# A helical minibinder against a PIN-family toxin

The starting design was a 94-residue minibinder that laid two helices across its target, a putative PIN-family toxin component of a toxin-antitoxin system from the Parcubacteria group. All structures and binding effects here are model predictions, and experiments might show something different.

Target sequence: MRAVLDTNVFISALFWTGSPHNVLEKTLEGGFILVISGAILEEIEERLLNKFKFPIADVMSFLEIIVLNSHIAKPNIKLEAVSQDPNDNKIIECAVSGNADYIVTGDKDILELKAFREIKILTPNQFLKIL

Starting binder: MSDEEEEIKEAREEIKEMREKFRYVRDNTEKRIRALMIAAEKLLKGKGANNRFRRRLIKLLLKVIKKLIDKTPDSEDLKERFAELEERFEEYND

The two are predicted to dock like this:
Amino acid sequence: MRAVLDTNVFISALFWTGSPHNVLEKTLEGGFILVISGAILEEIEERLLNKFKFPIADVMSFLEIIVLNSHIAKPNIKLEAVSQDPNDNKIIECAVSGNADYIVTGDKDILELKAFREIKILTPNQFLKIL
Amino acid sequence: MSDEEEEIKEAREEIKEMREKFRYVRDNTEKRIRALMIAAEKLLKGKGANNRFRRRLIKLLLKVIKKLIDKTPDSEDLKERFAELEERFEEYND
């Protein structure tokens, strides 16, 4: 089972207990194969450093932990956008390039798609129910 | 170039190298445990003020490490190392 997590799932997991936190726990336990890309890692980095102003060393340690527990996709395809938000397209491109079965997100715009090709789009809570 | 920009650039290069080096860790539970322990130790030794982000990350790591050890046969060496790590975290929070 292979899944891409939206950037907000990673960030929410660090601040609150709940479904995003439990998904991150399952990632680190090896409960599924996390698919990620450099673009998603850069977005996590940018938000934690610039929006939340956390120390660089701590943010980099978090990114290292994610990388150690993930399969890195290297998207070399350009998909026609299904959303106006470029960050949404990065998630879908990662999922296609990494042969993900699922995209896990709380973003309503992405969730409205329900699926992209054979890739199912789920909330963190829905994803936990199928693990 | 600011010191912050240089640190970010160096960190991004380190992450790129880690992608290449540690891909196989996900396929071996014992190696996963050891990597998570190293990450927790690095955070505990980290310079700068103790902060909530770092504490939450360490706590998450310890929780996952414990779950994996409990499910791993012949893990007494790991249990001893984990107990030491828990003690250091308790001291870190004091």
């Amino acid at each position: 089972m292979r899944a891409v997590l939206d950037t907000n799932v990673f960030i929410s997991a660090l601040f609150w207990t709940g479904s995003p936190h439990n998904v991150l726990e399952k990632t680190l336990e090896g409960g599924f194969i996390l698919v990620i890309s450099g673009a998603i890692l850069e977005e996590i980095e940018e938000r934690l450093l610039n929006k939340f102003k956390f120390p660089i060393a701590d943010v980099m340690s978090f990114l290292e932990i994610i990388v150690l527990n993930s399969h890195i996709a290297k998207p070399n395809i350009k998909l026609e956008a299904v959303s106006q938000d470029p960050n949404d397209n990065k998630i879908i491109e990662c999922a296609v390039s990494g042969n993900a079965d699922y995209i896990v997100t709380g973003d309503k715009d992405i969730l409205e798609l329900k699926a992209f090709r054979e890739i199912k789009i789920l909330t963190p809570n829905q994803f936990l129910k199928i693990l | 170039m600011s010191d912050e920009e240089e640190e970010i650039k160096e960190a991004r290069e380190e992450i790129k190298e880690m992608r290449e080096k540690f891909r196989y860790v996900r396929d071996n539970t014992e190696k996963r445990i050891r990597a998570l322990m190293i990450a927790a130790e690095k955070l505990l030794k980290g310079k700068g003020a103790n902060n909530r982000f770092r504490r939450r990350l360490i706590k998450l790591l310890l929780k996952v490490i414990k779950k994996l050890i409990d499910k791993t046969p012949d893990s007494e060496d790991l249990k001893e190392r984990f107990a030491e790590l828990e003690e250091r975290f308790e001291e870190y929070n004091d």

On the binder's second helix, Phe53 sat among the target's Leu14, Leu48, Phe54, Val59 and Phe62. The binder's Leu57, Leu60, Leu61 and Val64 continued a nonpolar stripe over the target's Phe62, Leu24, Ile65 and Leu28, while its Arg54, Lys63 and Lys67 paired with acidic side chains. The first helix ran across the target's Ile56, Met60 and Glu64, and its Arg32 hydrogen-bonded to the target's Asn69 and Leu28 backbone.

Every edit was made in the binder. Each trial was built on and compared with the reference, the best design up to that point.

## Trial 1: Phe53 to Leu, Leu61 to Met, Val64 to Ser

This variant underperformed the starting design in silico by a wide margin. Leu53 kept only the target's Leu14 and Phe54, Met61 still met target Ile65, and Ser64 lost target Glu29. A small polar serine plausibly covers target Leu28 poorly, though no edit was isolated.

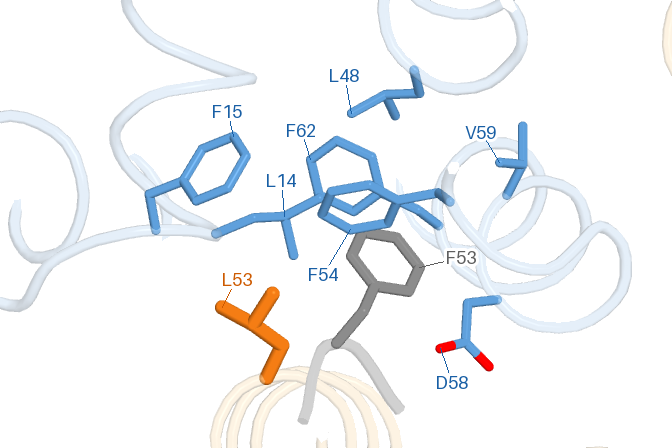
Phe53 to Leu near target Leu14, Phe54 and Phe62, with the old side chain gray, the new one orange and target residues blue. Here and below, any dashes link polar atoms that lie close in one sampled model; the text goes by what most predictions agree on, which may be fewer bonds.

## Trial 2: Lys42 to Arg, Val64 to Ser

The pair gave a much poorer predicted binder. Arg42 preserved the salt bridge to target Glu64, but Ser64 only grazed target Leu28 and Asn69, and the binder shifted. Serine's presence in both setbacks suggested that position 64 needs nonpolar bulk.

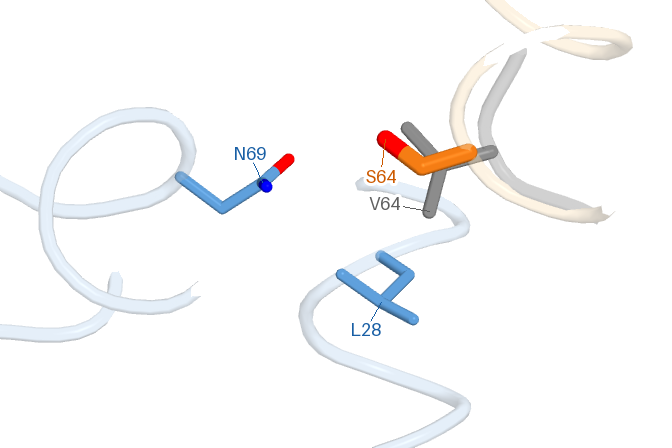
Val64 to Ser beside target Leu28 and Asn69, with the old binder laid onto the new pose.

## Trial 3: Leu43 to Met, Asn51 to Gln, Leu68 to Val

Together these underperformed in silico. Met43 stayed against target Ser61, but Gln51 dropped asparagine's hydrogen bond to target Asp58, and the shorter Val68 hardly reached target Glu29. Binder Phe53 also lost target Phe62, so several losses may have added up.

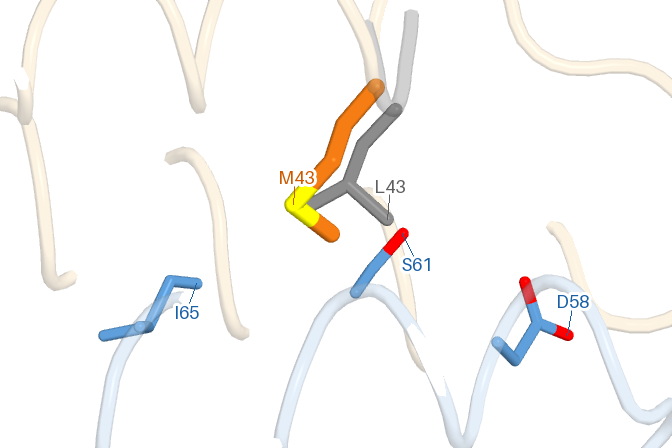
Leu43 to Met with target Asp58, Ser61 and Ile65.

## Trial 4: Met18 to Leu, Gly46 to Tyr, Phe53 to Leu

This combination outperformed the starting design in silico and became the reference. In the loop, Tyr46 rested against target Ala57, where glycine had made no lasting contact, and binder Asn50 now met target Pro55. Leu18 kept target Glu64 but gave up Val67. Leu53 held the target's Leu14, Phe54, Asp58 and Val59 while losing Leu48 and Phe62.

The added loop contacts may have helped, but the credit belongs to the set. Leu53 had also appeared in trial 1, so an aromatic ring was dispensable there in at least some contexts.

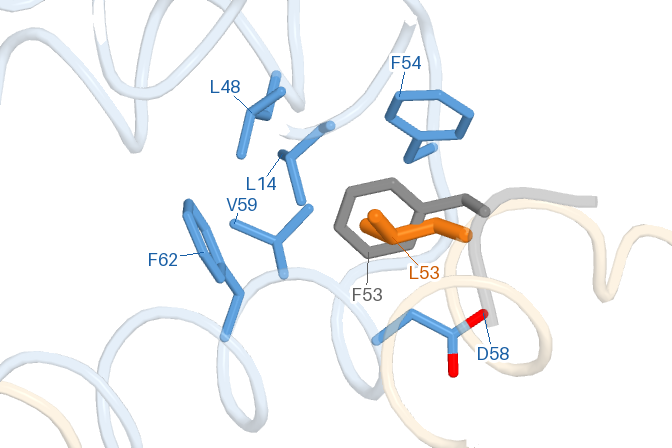
Phe53 to Leu among target Leu14, Leu48, Phe54, Asp58, Val59 and Phe62.

## Trial 5: Tyr24 to Thr, Leu60 to His, Lys63 to His

The result was a far poorer predicted binder, with no reliable placement on the target. Tyr24 had made no stable contact, whereas Leu60 had covered target Leu24 and Leu28, and Lys63 had paired with target Glu25. Polar, mostly uncharged histidine probably served neither role well.

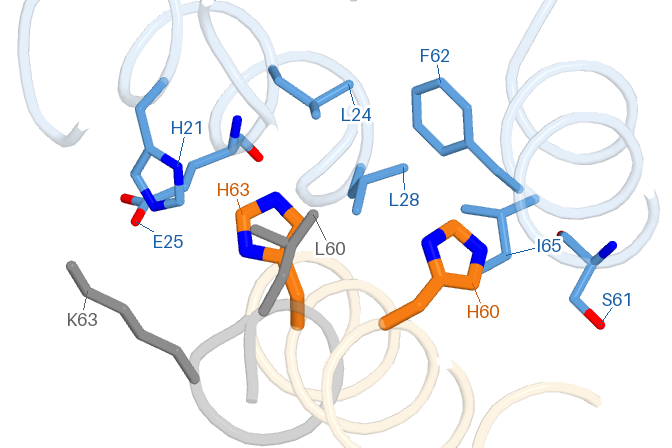
Leu60 to His and Lys63 to His near target Leu24, Glu25 and Leu28, with the variant laid onto the earlier pose.

## Trial 6: Ala11 to Val, Leu57 to Arg

In silico, this pair fell far short of the reference. Val11 still touched target Met60. Arg57 traded leucine's contact with target Phe62 for target Leu14 and a salt bridge and backbone hydrogen bond to Asp58. Those bonds may not have repaid the cost of putting a charge in the nonpolar stripe.

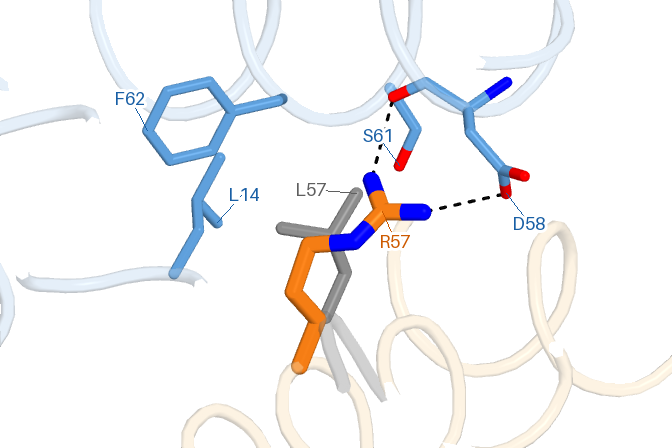
Leu57 to Arg with target Leu14, Asp58, Ser61 and Phe62.

## Trial 7: Glu7 to Lys, Leu43 to Lys

The lysine variant underperformed heavily in silico. Lys7 lost target Ile56, while Lys43 left target Ser61 for the Ala57 backbone and a salt bridge with Asp58. The binder moved and its Arg32 let go of target Leu28 and Glu29, so the new bridge apparently came at the expense of established contacts.

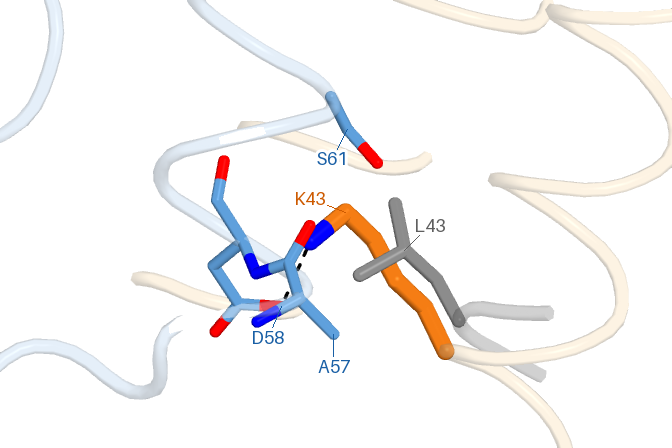
Leu43 to Lys near target Ala57, Asp58 and Ser61, with the old binder laid onto the new pose.

## Trial 8: Ile15 to Leu, Tyr24 to Ala

These edits made a better predicted binder, which became the reference and carried the trial 4 edits forward. Ile15 had touched target Leu63, but Leu15 made no lasting contact, and neither residue at position 24 did. The contacts do not explain the gain. Leucine and alanine both favor helices, so a steadier first helix is one possibility.

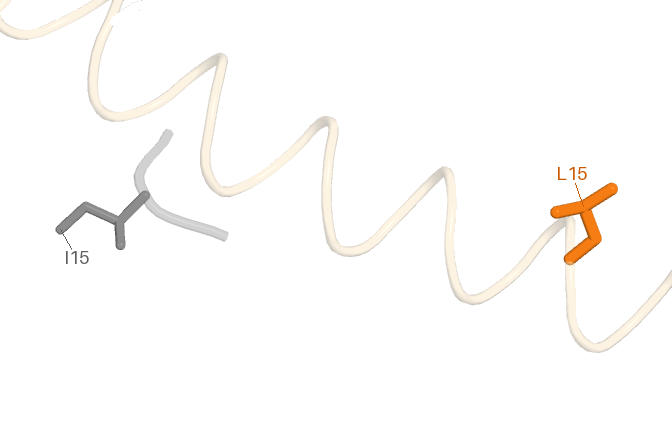
Ile15 to Leu, with the old binder laid onto the new pose and no target residue close enough to draw.

## Trial 9: Lys42 to Arg, Leu60 to Phe

Against the new reference, this was a much poorer predicted binder. Arg42 turned a marginal contact with target Glu64 into a salt bridge, and Phe60 added target His21 and Glu25 to Leu24 and Leu28. The extra contacts leave the drop unexplained, although the ring may fit less comfortably than leucine.

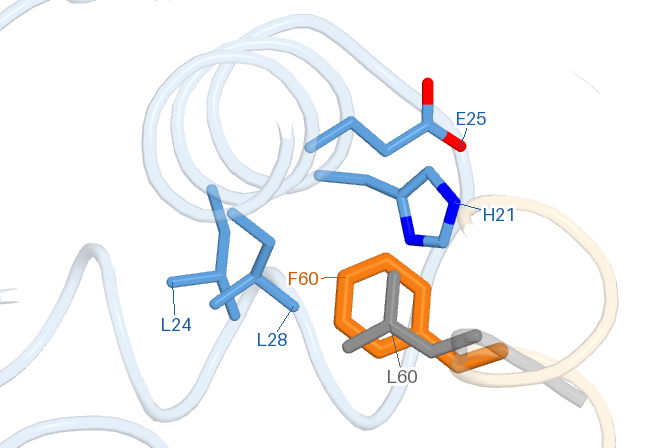
Leu60 to Phe against target His21, Leu24, Glu25 and Leu28.

## Trial 10: Arg52 to Glu, Leu57 to Gln, Leu60 to Gln

The variant underperformed severely in silico and could not be docked with confidence. Arg52 had only brushed target Phe54, but the leucines had covered the target's Phe62, Leu24 and Leu28. Polar amides likely removed much of the drive to bury that surface.

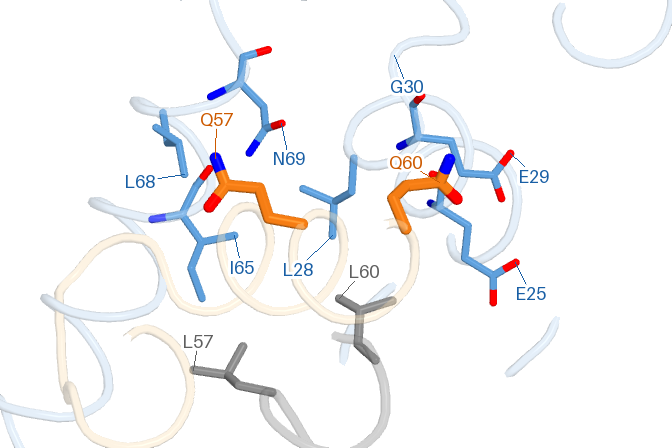
Leu57 to Gln and Leu60 to Gln near target Leu28, Glu29 and Ile65, with the variant laid onto the earlier pose.

## Trial 11: Ala39 to Val, Leu60 to Phe

A far poorer predicted binder resulted. Val39 pressed against target Glu64 and Ile65, where alanine had just skimmed Ile65. Phe60 left the target's Leu24 and Leu28 for His21 and Glu25, consistent with a ring too bulky for leucine's place.

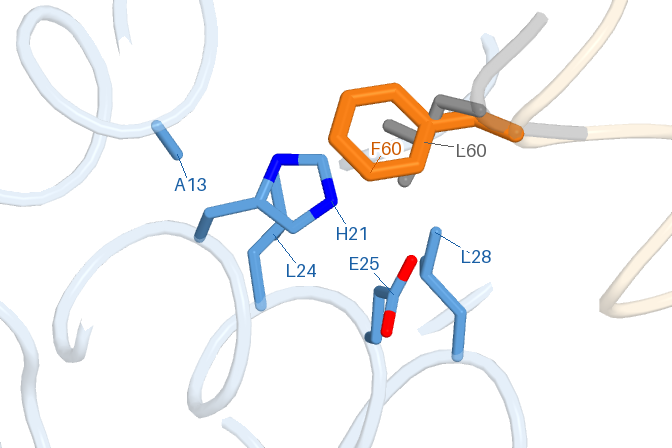
Leu60 to Phe with target His21, Leu24, Glu25 and Leu28.

## Trial 12: Glu17 to Lys, Lys42 to Arg, Asn50 to Met

This set trailed the reference by a large margin in silico. Position 17 remained out of contact, Arg42 again bridged to target Glu64, and Met50 lost target Pro55, although binder Tyr46 gained target Ala57, Asp58 and Ser61. Asparagine may help shape the loop, but the contacts offer no clear cause.

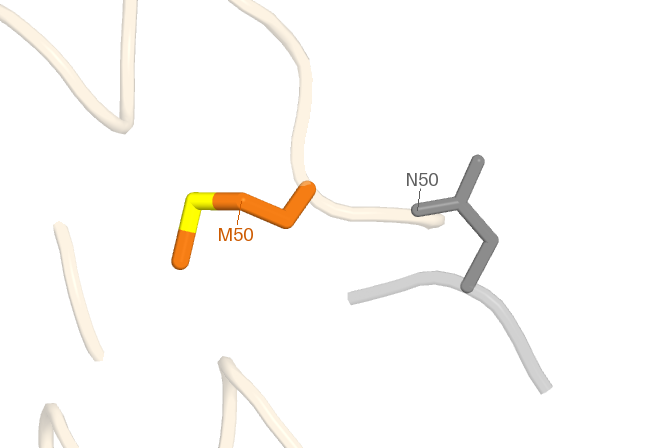
Asn50 to Met, with the old binder laid onto the new pose and no target residue near enough to show.

## Trial 13: Asn50 to Met, Leu60 to Phe

Combining these also gave a much poorer predicted binder. Met50 again missed target Pro55. Phe60 spread across target His21, Leu24, Glu25 and Leu28, while nearby binder Val64 lost target Glu25. Either edit could have been responsible.

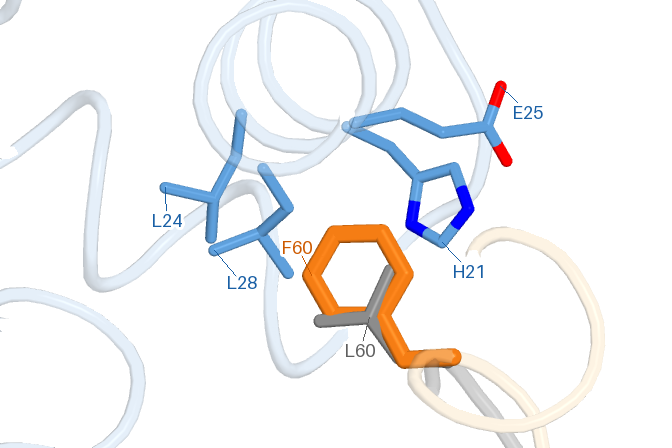
Leu60 to Phe beside target His21, Leu24, Glu25 and Leu28.

## Trial 14: Asp3 to Met, Leu60 to Phe, Leu61 to Met

The trio underperformed sharply in silico. Position 3 stayed off the interface and Met61 retained target Ile65. Phe60 made the same broad contact as in trial 13, and binder Val64 lost target Glu29. Phenylalanine's recurrence with different partners strengthened the case against it.

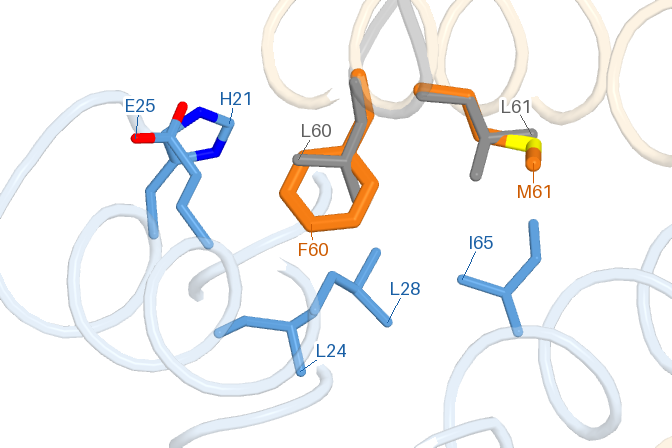
Leu60 to Phe and Leu61 to Met with target Leu24, Leu28 and Ile65.

## Trial 15: Ala11 to Gly, Leu60 to Phe, Val64 to Ser

This was a far poorer predicted binder, and its position on the target was uncertain. Ala11 had no lasting contact in the reference, though glycine can loosen a helix. Leu60 and Val64 had shared target Leu28, and replacing both probably spoiled the fit there.

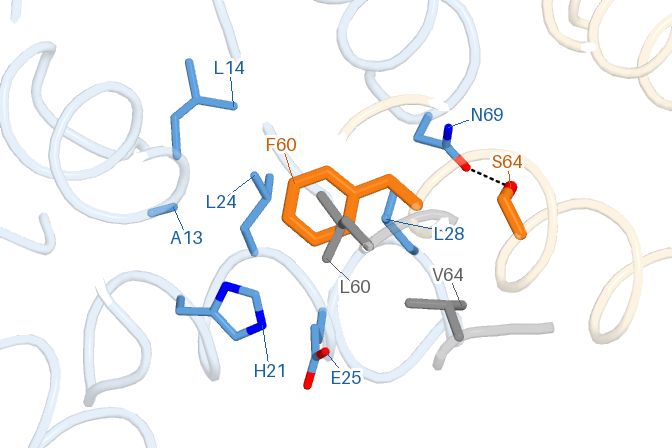
Leu60 to Phe and Val64 to Ser near target Leu24, Glu25 and Leu28.

## Trial 16: Leu43 to Phe, Lys67 to Ile

In silico the pair underperformed greatly, yielding no dependable binding arrangement. Leu43 had lightly touched target Ser61 and Ile65, where a ring might cause crowding. Isoleucine could not replace the salt bridges from Lys67 to target Glu25 and Glu29.

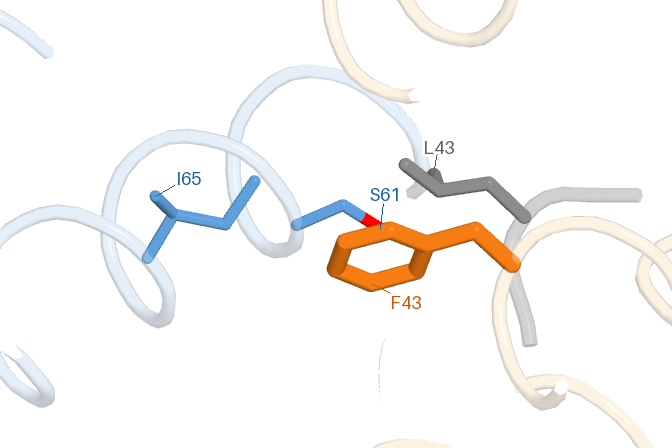
Leu43 to Phe next to target Ser61 and Ile65.

## Trial 17: Ile8 to Leu, Glu14 to Met, Lys67 to Asn

These edits produced a poorer predicted binder. Leu8 and Met14, at positions previously out of contact, only grazed target Glu45 and Glu64 respectively. Asn67 offered a hydrogen bond to target Glu29 in place of lysine's salt bridges. With trial 16, this suggested that positive charge matters here.

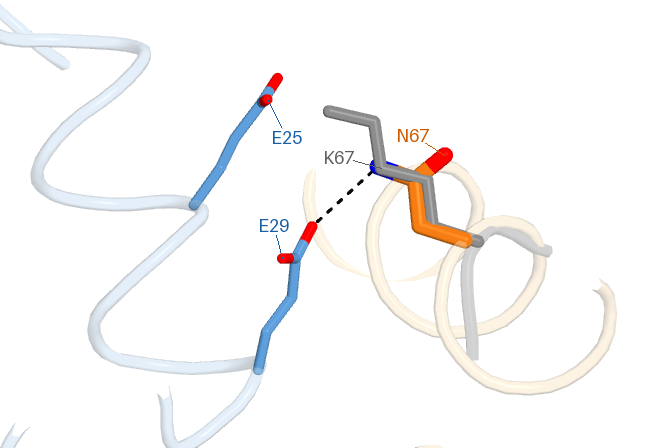
Lys67 to Asn with target Glu25 and Glu29.

## Trial 18: Arg56 to Gln, Lys63 to Arg, Leu68 to Val

The reference far outperformed this variant in silico. Arg56 had hydrogen-bonded to the target's Leu14 backbone and lain against Phe15, whereas the shorter Gln56 scarcely reached either. Arg63 kept the bridge to target Glu25 and added a hydrogen bond to His21, while Val68 retained target Glu29. Losing Arg56 is the most visible, though unproven, cause.

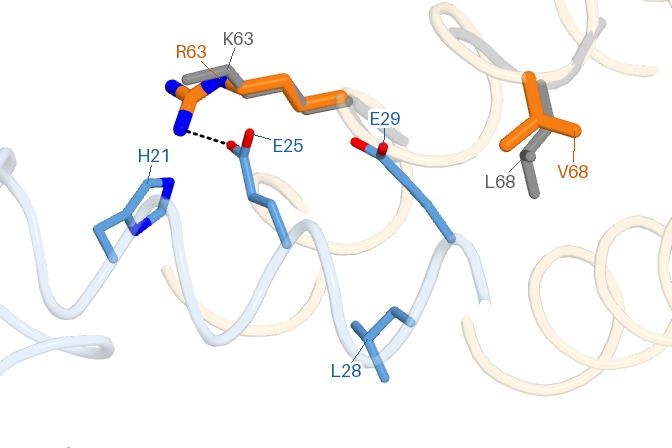
Lys63 to Arg and Leu68 to Val with target His21, Glu25, Leu28 and Glu29.

## Trial 19: Ala39 to Val, Leu53 to Ile, Val64 to Leu

Though chemically conservative, these edits gave a much poorer predicted binder. Val39 reached target Ser61, Glu64 and Ile65, but Ile53 kept only target Phe54 and Leu64 only target Leu28. The binder shifted, and its Arg32 lost target Leu28 and Glu29. Side-chain shape seems to have mattered as well as hydrophobicity.

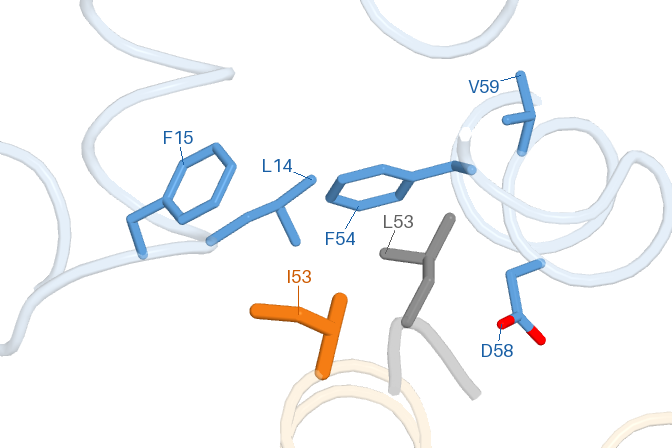
Leu53 to Ile among target Leu14, Phe15, Phe54, Asp58 and Val59.

## The best design and what the target wants

The trial 8 design was the best overall, a better predicted binder than the start with a confidently modelled interface. It carried Ile15 to Leu, Met18 to Leu, Tyr24 to Ala, Gly46 to Tyr and Phe53 to Leu.

Final binder: MSDEEEEIKEAREELKELREKFRAVRDNTEKRIRALMIAAEKLLKYKGANNRLRRRLIKLLLKVIKKLIDKTPDSEDLKERFAELEERFEEYND

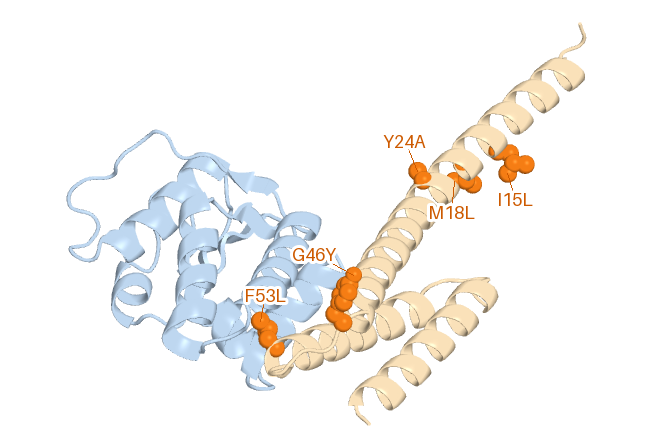
The whole final complex, with the target pale blue, the binder pale orange and side chains that differ from the start as orange spheres.

The predictions favor an aliphatic stripe on the binder's second helix: Leu53 against the target's Leu14, Phe54 and Val59, Leu57 on Phe62, Leu60 on Leu24 and Leu28, Leu61 on Ile65, and Val64 on Leu28. Around it, they favor long, positive side chains, with binder Lys63 and Lys67 facing target Glu25 and Glu29, Arg54 facing target Asp58, and Arg32 and Arg56 reaching the target's backbone. Binder Asn50 and Leu68 complete the interface at target Pro55 and Glu29.

Because edits always came in groups, the cautions rest on patterns. The predictions disfavor polar or charged residues at binder positions 57, 60 and 64, phenylalanine at 60, and loss of charge at 67. Added bulk at 39 and arginine at 42 also appeared only in poorer predicted binders. Extra contacts or a new salt bridge were no guarantee of progress, and the modelled preference was for keeping the nonpolar stripe closely fitted and its charged border intact.